# Mutating a minibinder against a Bacillus cereus lipocalin-like protein

The target is a lipocalin-like domain-containing protein from Bacillus cereus.

Target sequence: MDILKKFSGTWNLIDMYVKKGTSFFYPLGQHPKGILIYNTDGYMSVEIIGENRPAKLSMDFAAGLPEEQLVITQYASYSGTFQICENMHIITHHVNFSAFPNWEKTELKRSYTFEKNRLTLTAIPIIRKNSSETDIFKLVWEKI

Starting binder sequence: SNGIGRLVVYQLIQKIINDPGVPLSQLKEEVEDAKKVVREDGSPDSDFLDYLLDLIKEKIEDTPQEDLSDAIIQLIANMF

Structure prediction before any mutation:
Amino acid sequence: MDILKKFSGTWNLIDMYVKKGTSFFYPLGQHPKGILIYNTDGYMSVEIIGENRPAKLSMDFAAGLPEEQLVITQYASYSGTFQICENMHIITHHVNFSAFPNWEKTELKRSYTFEKNRLTLTAIPIIRKNSSETDIFKLVWEKI
Amino acid sequence: SNGIGRLVVYQLIQKIINDPGVPLSQLKEEVEDAKKVVREDGSPDSDFLDYLLDLIKEKIEDTPQEDLSDAIIQLIANMF
């Protein structure tokens, strides 16, 4: 199966975590939710919602409260294009539209691994200045 | 928990992104102040917020001031 077809489809978020040495952090809690869609035309869309995202009620479309801005660590939604480098096992997301506009025109590189009906996307490791540890950010997706 | 920990982290990020003139020494102090508020707030995600503040501090120390806004944007976007 060609690599584009392996990515193509709709994926549910199973887990998001950070491995820091032997420690694990769960930025979105133990039960995050999300949908990732890759189309064969080279476009993608993703929504990611953390377990601890505060509920908010507003009847005014223009209403903005600091709490809505606080969800930046508990909510992500963006769409754009993607490119696959099969030799390096890297997929790059090119962000065209984002719930947080500052992400527009960024490129997000992920290494990828397929296992059965699961896709694991791993962000580029972040090397701490005074640490030999490499922090690993992972999102685990399962095909619908 | 009343969400003050998330608010101070957000306000620091917004300041870095929107006000490139803030002295780096001031930003470092604000990181330490924010870590204190995050720990006192004790929300379910306080350990992650404290970790995120450590990452922000590393970028402040390692990134030329003119590039810091883009570096913080990329740091946060890269998590998702």

All structures and effects here come from computational predictions, not from measurements.

## 1. R6I/N78D

In the binder, Arg6 hydrogen-bonds to the backbone of target Asn52 and rests against target Leu70, while Asn78 hydrogen-bonds to target Arg110. What happens with isoleucine and aspartate in their places?

Result: The mutant is expected to reduce affinity, so the starting sequence remains the working design. Asp78 forms a salt bridge with target Arg110, and Ile6 meets target Val71. Isoleucine's side chain cannot hydrogen-bond, which may cost more than the new charge pair repays.

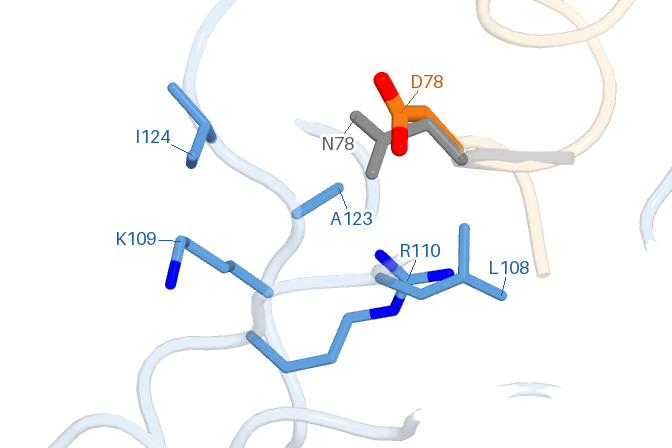
N78D near target Leu108, Arg110 and Ala123, with the old side chain gray, the new one orange and target residues blue. Throughout, dashed lines are the polar contacts of just the one model drawn; the text follows the consensus of the predictions, so the two can differ.

## 2. R6K/E61R

Binder Arg6 touches target Asn52 and Leu70, and binder Glu61 just grazes target Lys129. How do lysine at 6 and arginine at 61 compare?

Result: A large reduction in affinity is expected, and the mutant is dropped. No reliable pose emerges, so explanations are tentative. Lysine offers fewer hydrogen-bond donors than arginine, and binder Arg61 could repel target Lys129.

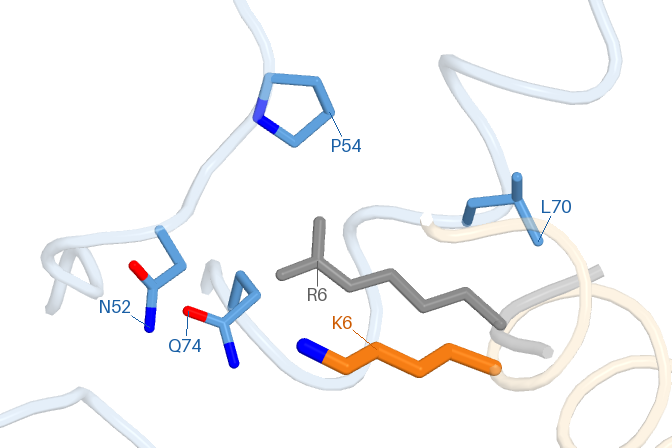
R6K laid onto the working design's pose, near target Asn52, Pro54, Leu70 and Gln74.

## 3. L24K

Leu24, in the binder's second helix, makes no lasting contact with the target. Does lysine here make a difference?

Result: L24K is expected to enhance affinity and enters the working design. Lys24 also stays clear of the target, although binder Tyr10 moves to target Glu67 and Val71, and binder Pro44 reaches target Asn52. The effect appears indirect, and the contacts do not explain it.

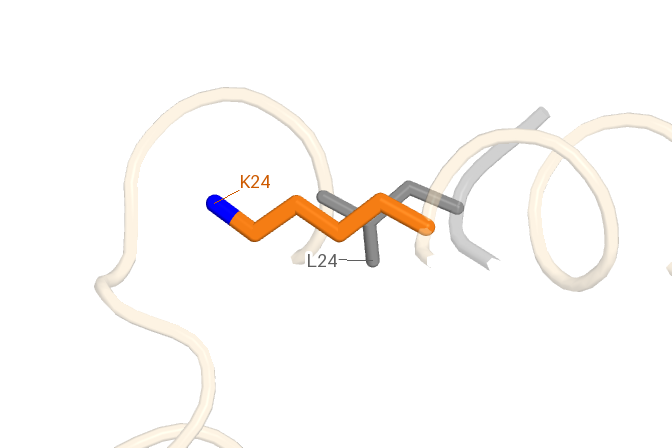
L24K, with no target residue close enough to draw.

## 4. M79D

Met79, in the binder's fourth helix, lies against target Phe137. What does aspartate do here?

Result: This mutation is expected to reduce affinity and is not kept. Asp79 leaves the target's aromatic ring and sits by target Met16 and Pro27. These nonpolar neighbors probably suit methionine better than a charge that needs water or a polar partner.

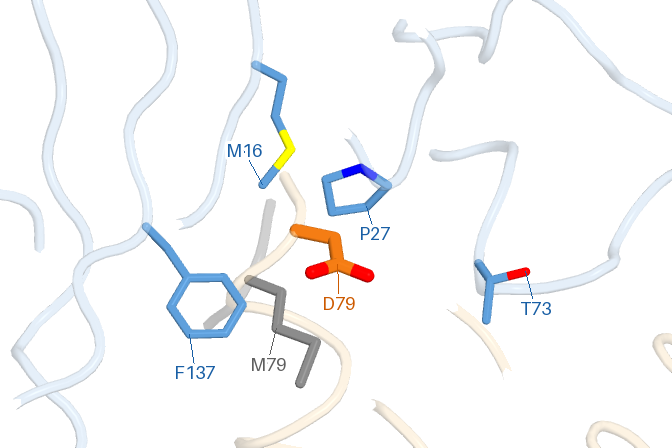
M79D among target Met16, Pro27, Thr73 and Phe137.

## 5. Y51E/Q74R

Binder Tyr51, in helix 3, contacts target Phe25, Asp135 and Phe137, hydrogen-bonding to the aspartate. Binder Gln74 bonds to the backbone of target Glu107. What follows from glutamate at 51 and arginine at 74?

Result: Affinity is expected to stay about the same, and the working design stands. Glu51 forms a salt bridge with target Lys20 but lies near the like charge of target Asp135. Arg74 only brushes target Glu107. Gains and losses may cancel.

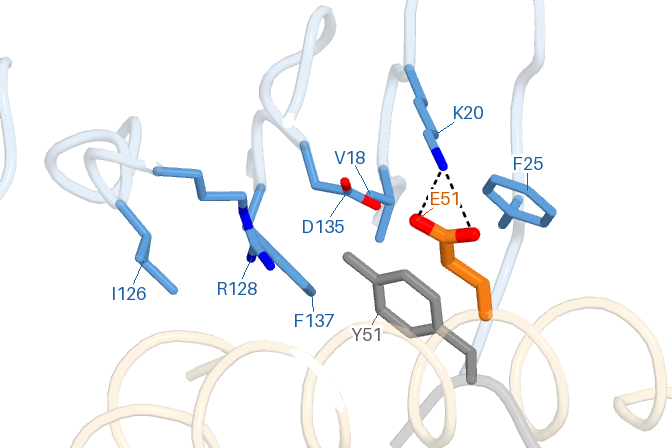
Y51E with target Lys20, Phe25, Arg128, Asp135 and Phe137.

## 6. Y51H/F80E

Binder Tyr51 touches target Phe25, Asp135 and Phe137. The binder's last residue, Phe80, nestles among target Leu28, Ile48, Ile72, Ala76 and Trp103, with backbone bonds to target Tyr78 and Arg110. How do histidine at 51 and glutamate at 80 fare?

Result: The pair is expected to reduce affinity sharply and is discarded, with no dependable pose predicted. Placing a charge in Phe80's hydrophobic pocket is the likelier cause, though neither mutation is tested alone.

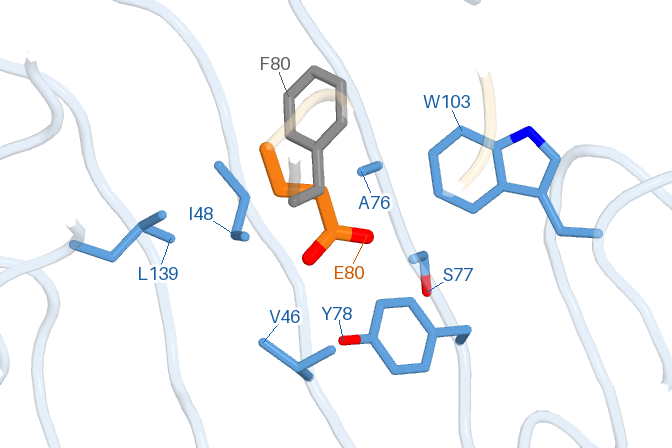
F80E laid onto the working design's pose, near target Ile48, Ala76, Tyr78 and Trp103.

## 7. G3N/Y51E

Binder Gly3, in helix 1, scarcely reaches target Glu68, while binder Tyr51 lies against target Phe25, Asp135 and Phe137. What if asparagine at 3 accompanies glutamate at 51?

Result: Enhanced affinity is expected, and both mutations join the working design. The pose shifts, and Glu51 pairs with target Lys20 and Arg128, despite nearby target Asp135. Asn3 only skims target Leu70, while binder Arg6 finds the backbones of target Pro27 and Thr73. The salt bridges plausibly help, but Y51E also appears in the neutral mutant 5, so it cannot take sole credit.

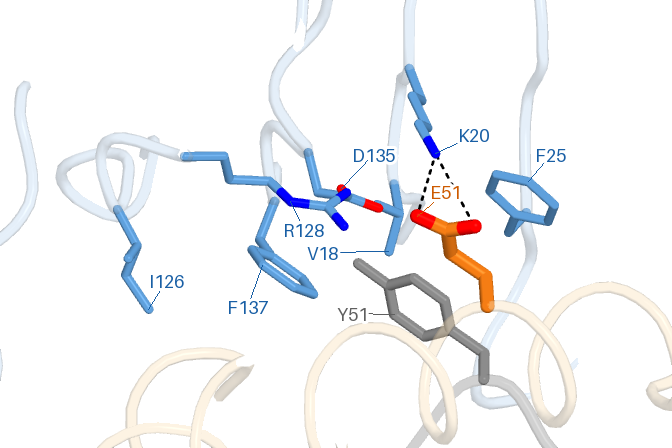
Y51E with target Val18, Lys20, Phe25, Arg128 and Asp135.

## 8. R6A/Q74H

Binder Arg6 now hydrogen-bonds to target Pro27 and Thr73 and touches target Leu70. Binder Gln74 bonds to the backbone of target Glu107. What is the effect of alanine at 6 and histidine at 74?

Result: This mutant is expected to reduce affinity greatly and is set aside. Ala6 hardly reaches target Leu70, and His74 only grazes target Thr106, Glu107 and Leu108. Both positions give up their hydrogen bonds, a likely source of the loss.

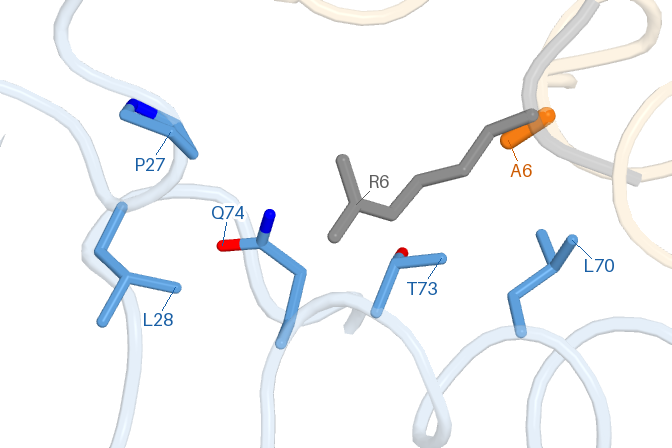
R6A near target Pro27, Leu70 and Thr73.

## 9. I73M/A77V

In the binder's fourth helix, Ile73 contacts target Asn102 and Trp103, and Ala77 contacts the same tryptophan. How do methionine at 73 and valine at 77 perform?

Result: Affinity is expected to fall steeply, so neither is kept. Met73 retains its partners, and Val77 adds target Leu108 and a backbone bond to target Arg110. However, the pose shifts and binder Arg6 loses its bonds to target Pro27 and Thr73. Extra bulk at this close approach may displace the binder.

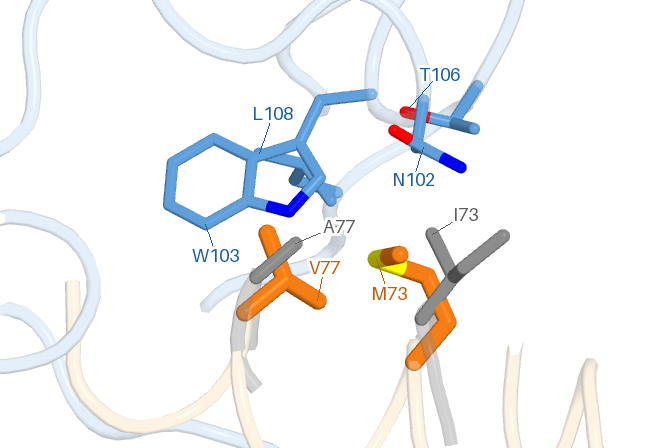
I73M/A77V beside target Asn102, Trp103, Thr106 and Leu108.

## 10. N78A/M79R

Binder Asn78 hydrogen-bonds to target Arg110, and binder Met79 rests on target Phe137. What comes of alanine at 78 and arginine at 79?

Result: The mutations are expected to reduce affinity severely and are left behind. The complex cannot be placed with confidence. Alanine removes a polar side chain, and arginine, like aspartate in mutant 4, may be poorly suited to the nonpolar surroundings of position 79.

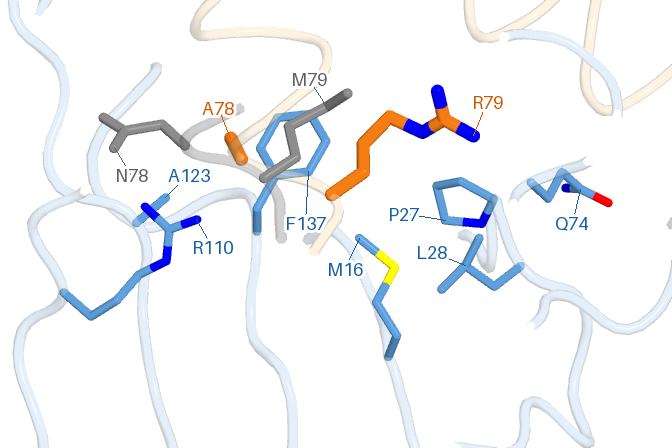
N78A/M79R near target Met16, Pro27, Arg110 and Phe137.

## 11. Y10R/E58Q

Binder Tyr10 lies against target Gln69, Ile72 and Thr73, while binder Glu58 forms a salt bridge with target Arg128. What changes with arginine at 10 and glutamine at 58?

Result: Reduced affinity is expected, and the working design is unchanged. In a shifted pose, Arg10 touches target Leu70 and bonds to its backbone, while Gln58 merely brushes target Ser131. Losing the aromatic packing, the salt bridge or both could be responsible.

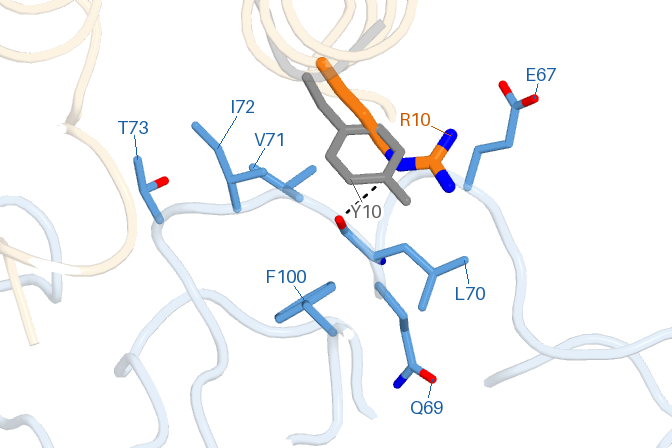
Y10R near target Gln69, Leu70, Ile72 and Thr73.

## 12. R6Y/L7A

Binder Arg6 bonds to target Pro27 and Thr73, and binder Leu7 contacts target Pro66, Gln69 and Leu70. How does the binder respond to tyrosine at 6 and alanine at 7?

Result: The mutant is expected to reduce affinity substantially and is not carried forward. The pose moves, with Tyr6 bonding to the backbone of target Asn52 and touching target Pro54 and Gln74. Ala7 retains only a glancing contact with target Leu70. Helix 1 probably loses much of its hold on this stretch of the target.

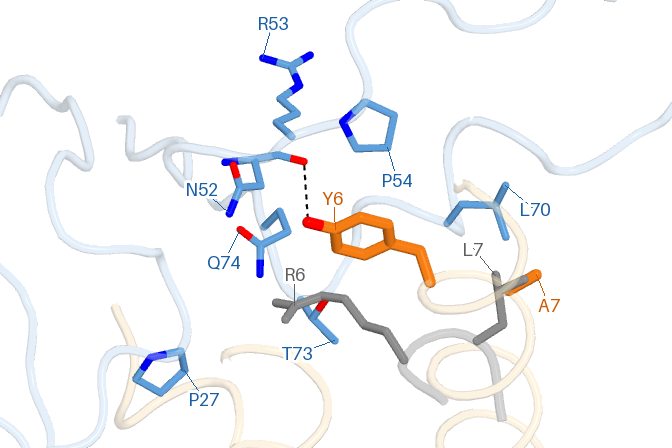
R6Y/L7A near target Pro27, Asn52, Pro54, Leu70 and Gln74.

## 13. N3R/L12Q

Binder Asn3 only skims target Leu70, and binder Leu12 has no consistent target partner. What do arginine at 3 and glutamine at 12 bring?

Result: A large drop in affinity is expected, and the pair is dropped. Neither new residue holds a target contact, yet binder Arg6 loses contacts with target Pro27, Leu70 and Thr73. Leu12 might support the binder's own fold, but the interface alone does not explain the result.

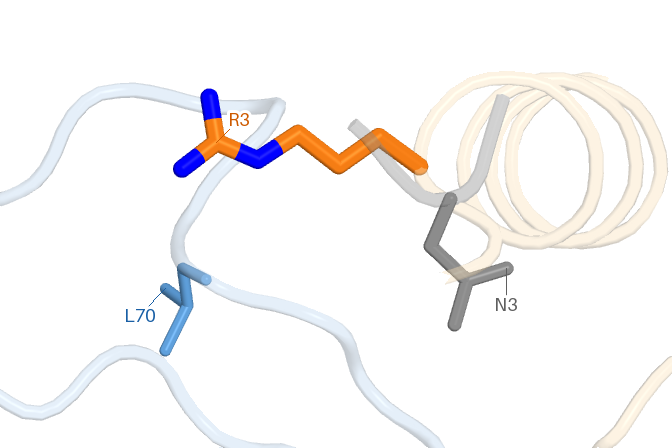
N3R with target Leu70.

## 14. L75I/I76V

Binder Leu75 lightly touches target Ile126, and binder Ile76 lightly touches target Trp103. What happens with isoleucine at 75 and valine at 76?

Result: These mutations are expected to reduce affinity greatly and are not adopted. Val76 settles against target Trp103, Ile75 has no stable partner, and binder Phe80 loses target Met16. Such small contact changes explain little; altered packing of helix 4 within the binder is one possibility.

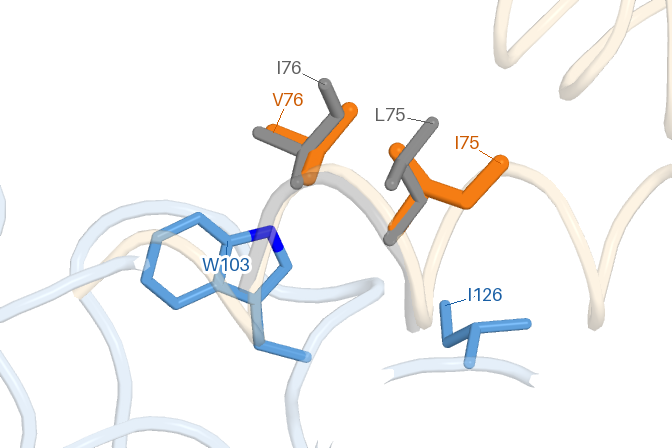
L75I/I76V with target Trp103 and Ile126.

## 15. F48W/K59R

In helix 3, binder Phe48 covers target Val18, Phe25, Tyr26 and Pro27, while binder Lys59 grazes target Ile126. How do tryptophan at 48 and arginine at 59 compare?

Result: The pair is expected to enhance affinity, and both enter the working design. Trp48 trades target Tyr26 for Phe137, and Arg59 forms a salt bridge with target Glu133 despite lying near target Arg128. As the pose shifts, binder Asp62 pairs with that arginine, and binder Arg6 gives up its bonds to target Pro27 and Thr73. The broader ring and new charge pairs may both contribute.

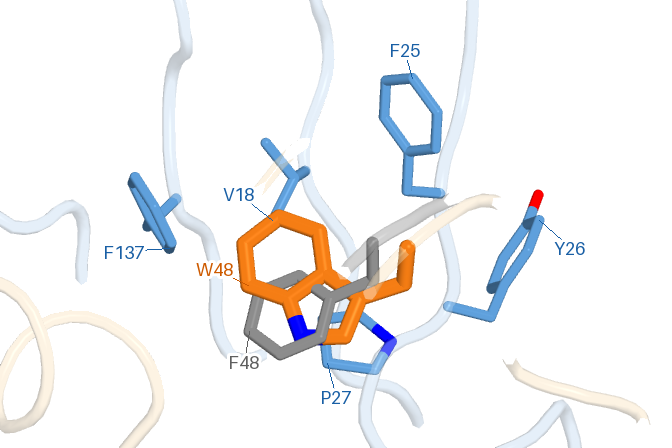
F48W against target Val18, Phe25, Tyr26, Pro27 and Phe137.

## 16. V9K

Val9, in the binder's first helix, rests against target Ile72. What does lysine do in its place?

Result: V9K is expected to reduce affinity sharply, so valine stays. Lys9 makes no lasting target contact, and binder Trp48 loses target Val18 and Phe137. A compact hydrophobic side chain probably seats this helix against the target's isoleucine better than a long, charged one.

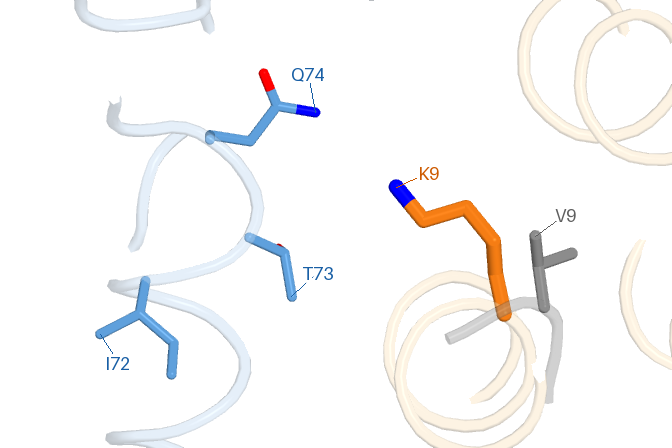
V9K near target Ile72, Thr73 and Gln74.

## 17. E58K/I76S

Binder Glu58 now sits near the like charge of target Glu133, and binder Ile76 contacts target Val71. What follows from lysine at 58 and serine at 76?

Result: Affinity is expected to decline steeply, and the mutant is set aside. Lys58 touches target Asn130 without forming a salt bridge, and Ser76 hydrogen-bonds to target Trp103. Binder Asp62 loses its bridge to target Arg128. That loss and the smaller, polar side chain at 76 may outweigh any relief of repulsion.

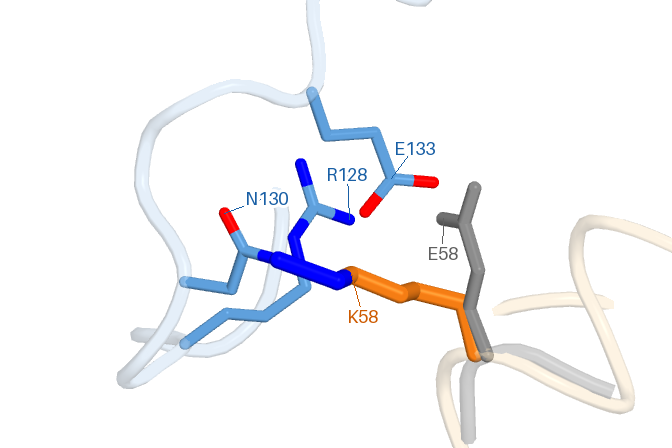
E58K near target Arg128, Asn130 and Glu133.

## 18. L55F

Binder Leu55, in helix 3, lies against target Asp135 and Phe137. How does phenylalanine fare here?

Result: The mutation is expected to reduce affinity and is not retained. Phe55 keeps target Phe137 and exchanges target Asp135 for Val18, while the salt bridge from binder Asp62 to target Arg128 disappears. The larger ring may nudge the helix out of its preferred alignment.

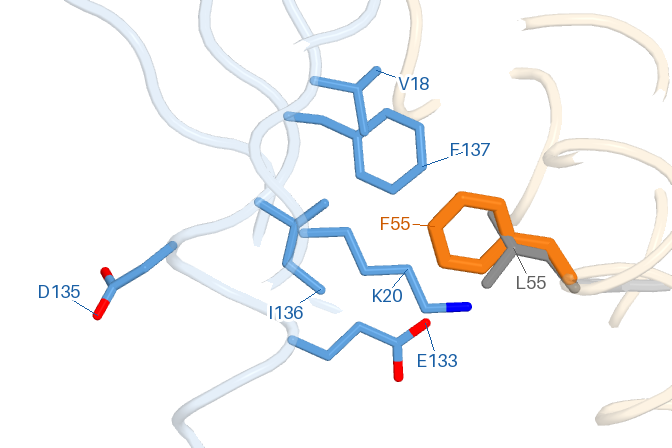
L55F with target Val18, Asp135 and Phe137.

## 19. N3A

Binder Asn3 has no persistent target contact in the current pose. Does alanine here change anything?

Result: Essentially no change in affinity is expected, so the working design keeps asparagine. Ala3 touches target Glu68 without apparent benefit, suggesting that this pose depends little on the asparagine side chain.

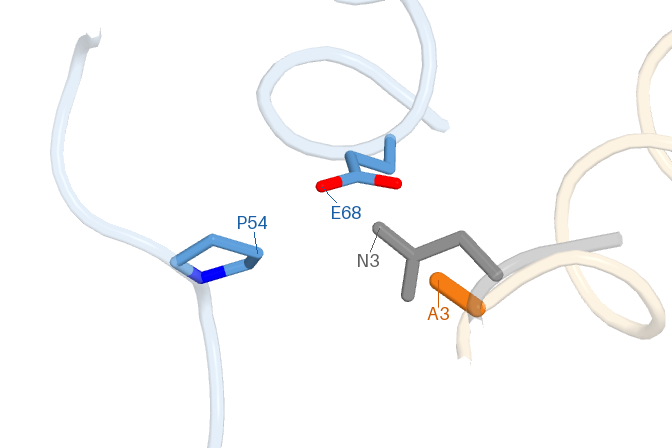
N3A near target Pro54 and Glu68.

## The final design

The best design is mutant 15, which carries G3N/L24K/F48W/Y51E/K59R. It is expected to enhance affinity greatly over the starting binder, and its interface is predicted with confidence.

Final binder sequence: SNNIGRLVVYQLIQKIINDPGVPKSQLKEEVEDAKKVVREDGSPDSDWLDELLDLIKERIEDTPQEDLSDAIIQLIANMF

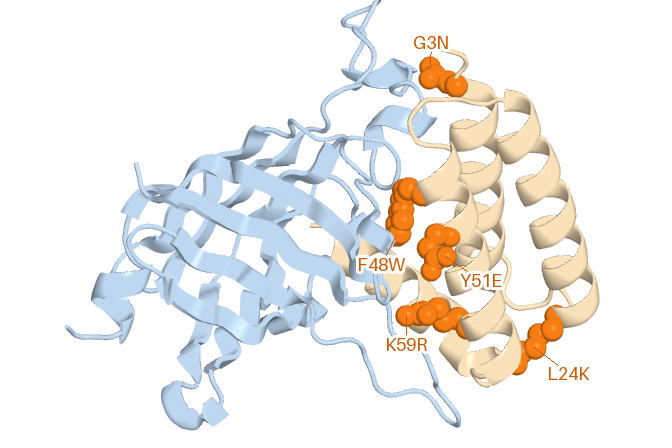
The whole final complex, with the target pale blue, the binder pale orange and side chains that differ from the start as orange spheres.

## What the predictions favor for this target

The predictions favor hydrophobic contacts from three binder helices. In helix 1, Val9, Tyr10 and Ile13 gather around target Ile72. In helix 3, a broad aromatic at 48 covers target Val18, Phe25, Pro27 and Phe137, with leucine preferred to phenylalanine at 55. In helix 4, Ile73 and a small Ala77 sit by the target's Asn102 and Trp103 region, Ile76 meets target Val71, and Met79 meets target Met16 and Phe137. The terminal Phe80 fills a pocket that includes target Leu28, Ile48 and Trp103.

Charge is favored along helix 3, where it finds partners: binder Glu51 with target Lys20, binder Arg59 with target Glu133, and binder Asp62 with target Arg128. Lysine is also preferred to leucine at binder position 24, away from the interface.

The clearest things to avoid are lysine at binder position 9, aspartate at 79 and phenylalanine at 55, each tested alone. Paired mutants also argue, less directly, against a charge at 80, extra bulk at 77 and changes to Glu58, Leu75 or Ile76. Every mutant replacing binder Arg6 fares worse, though each carries a second mutation and Arg6 is not among the final design's main contacts.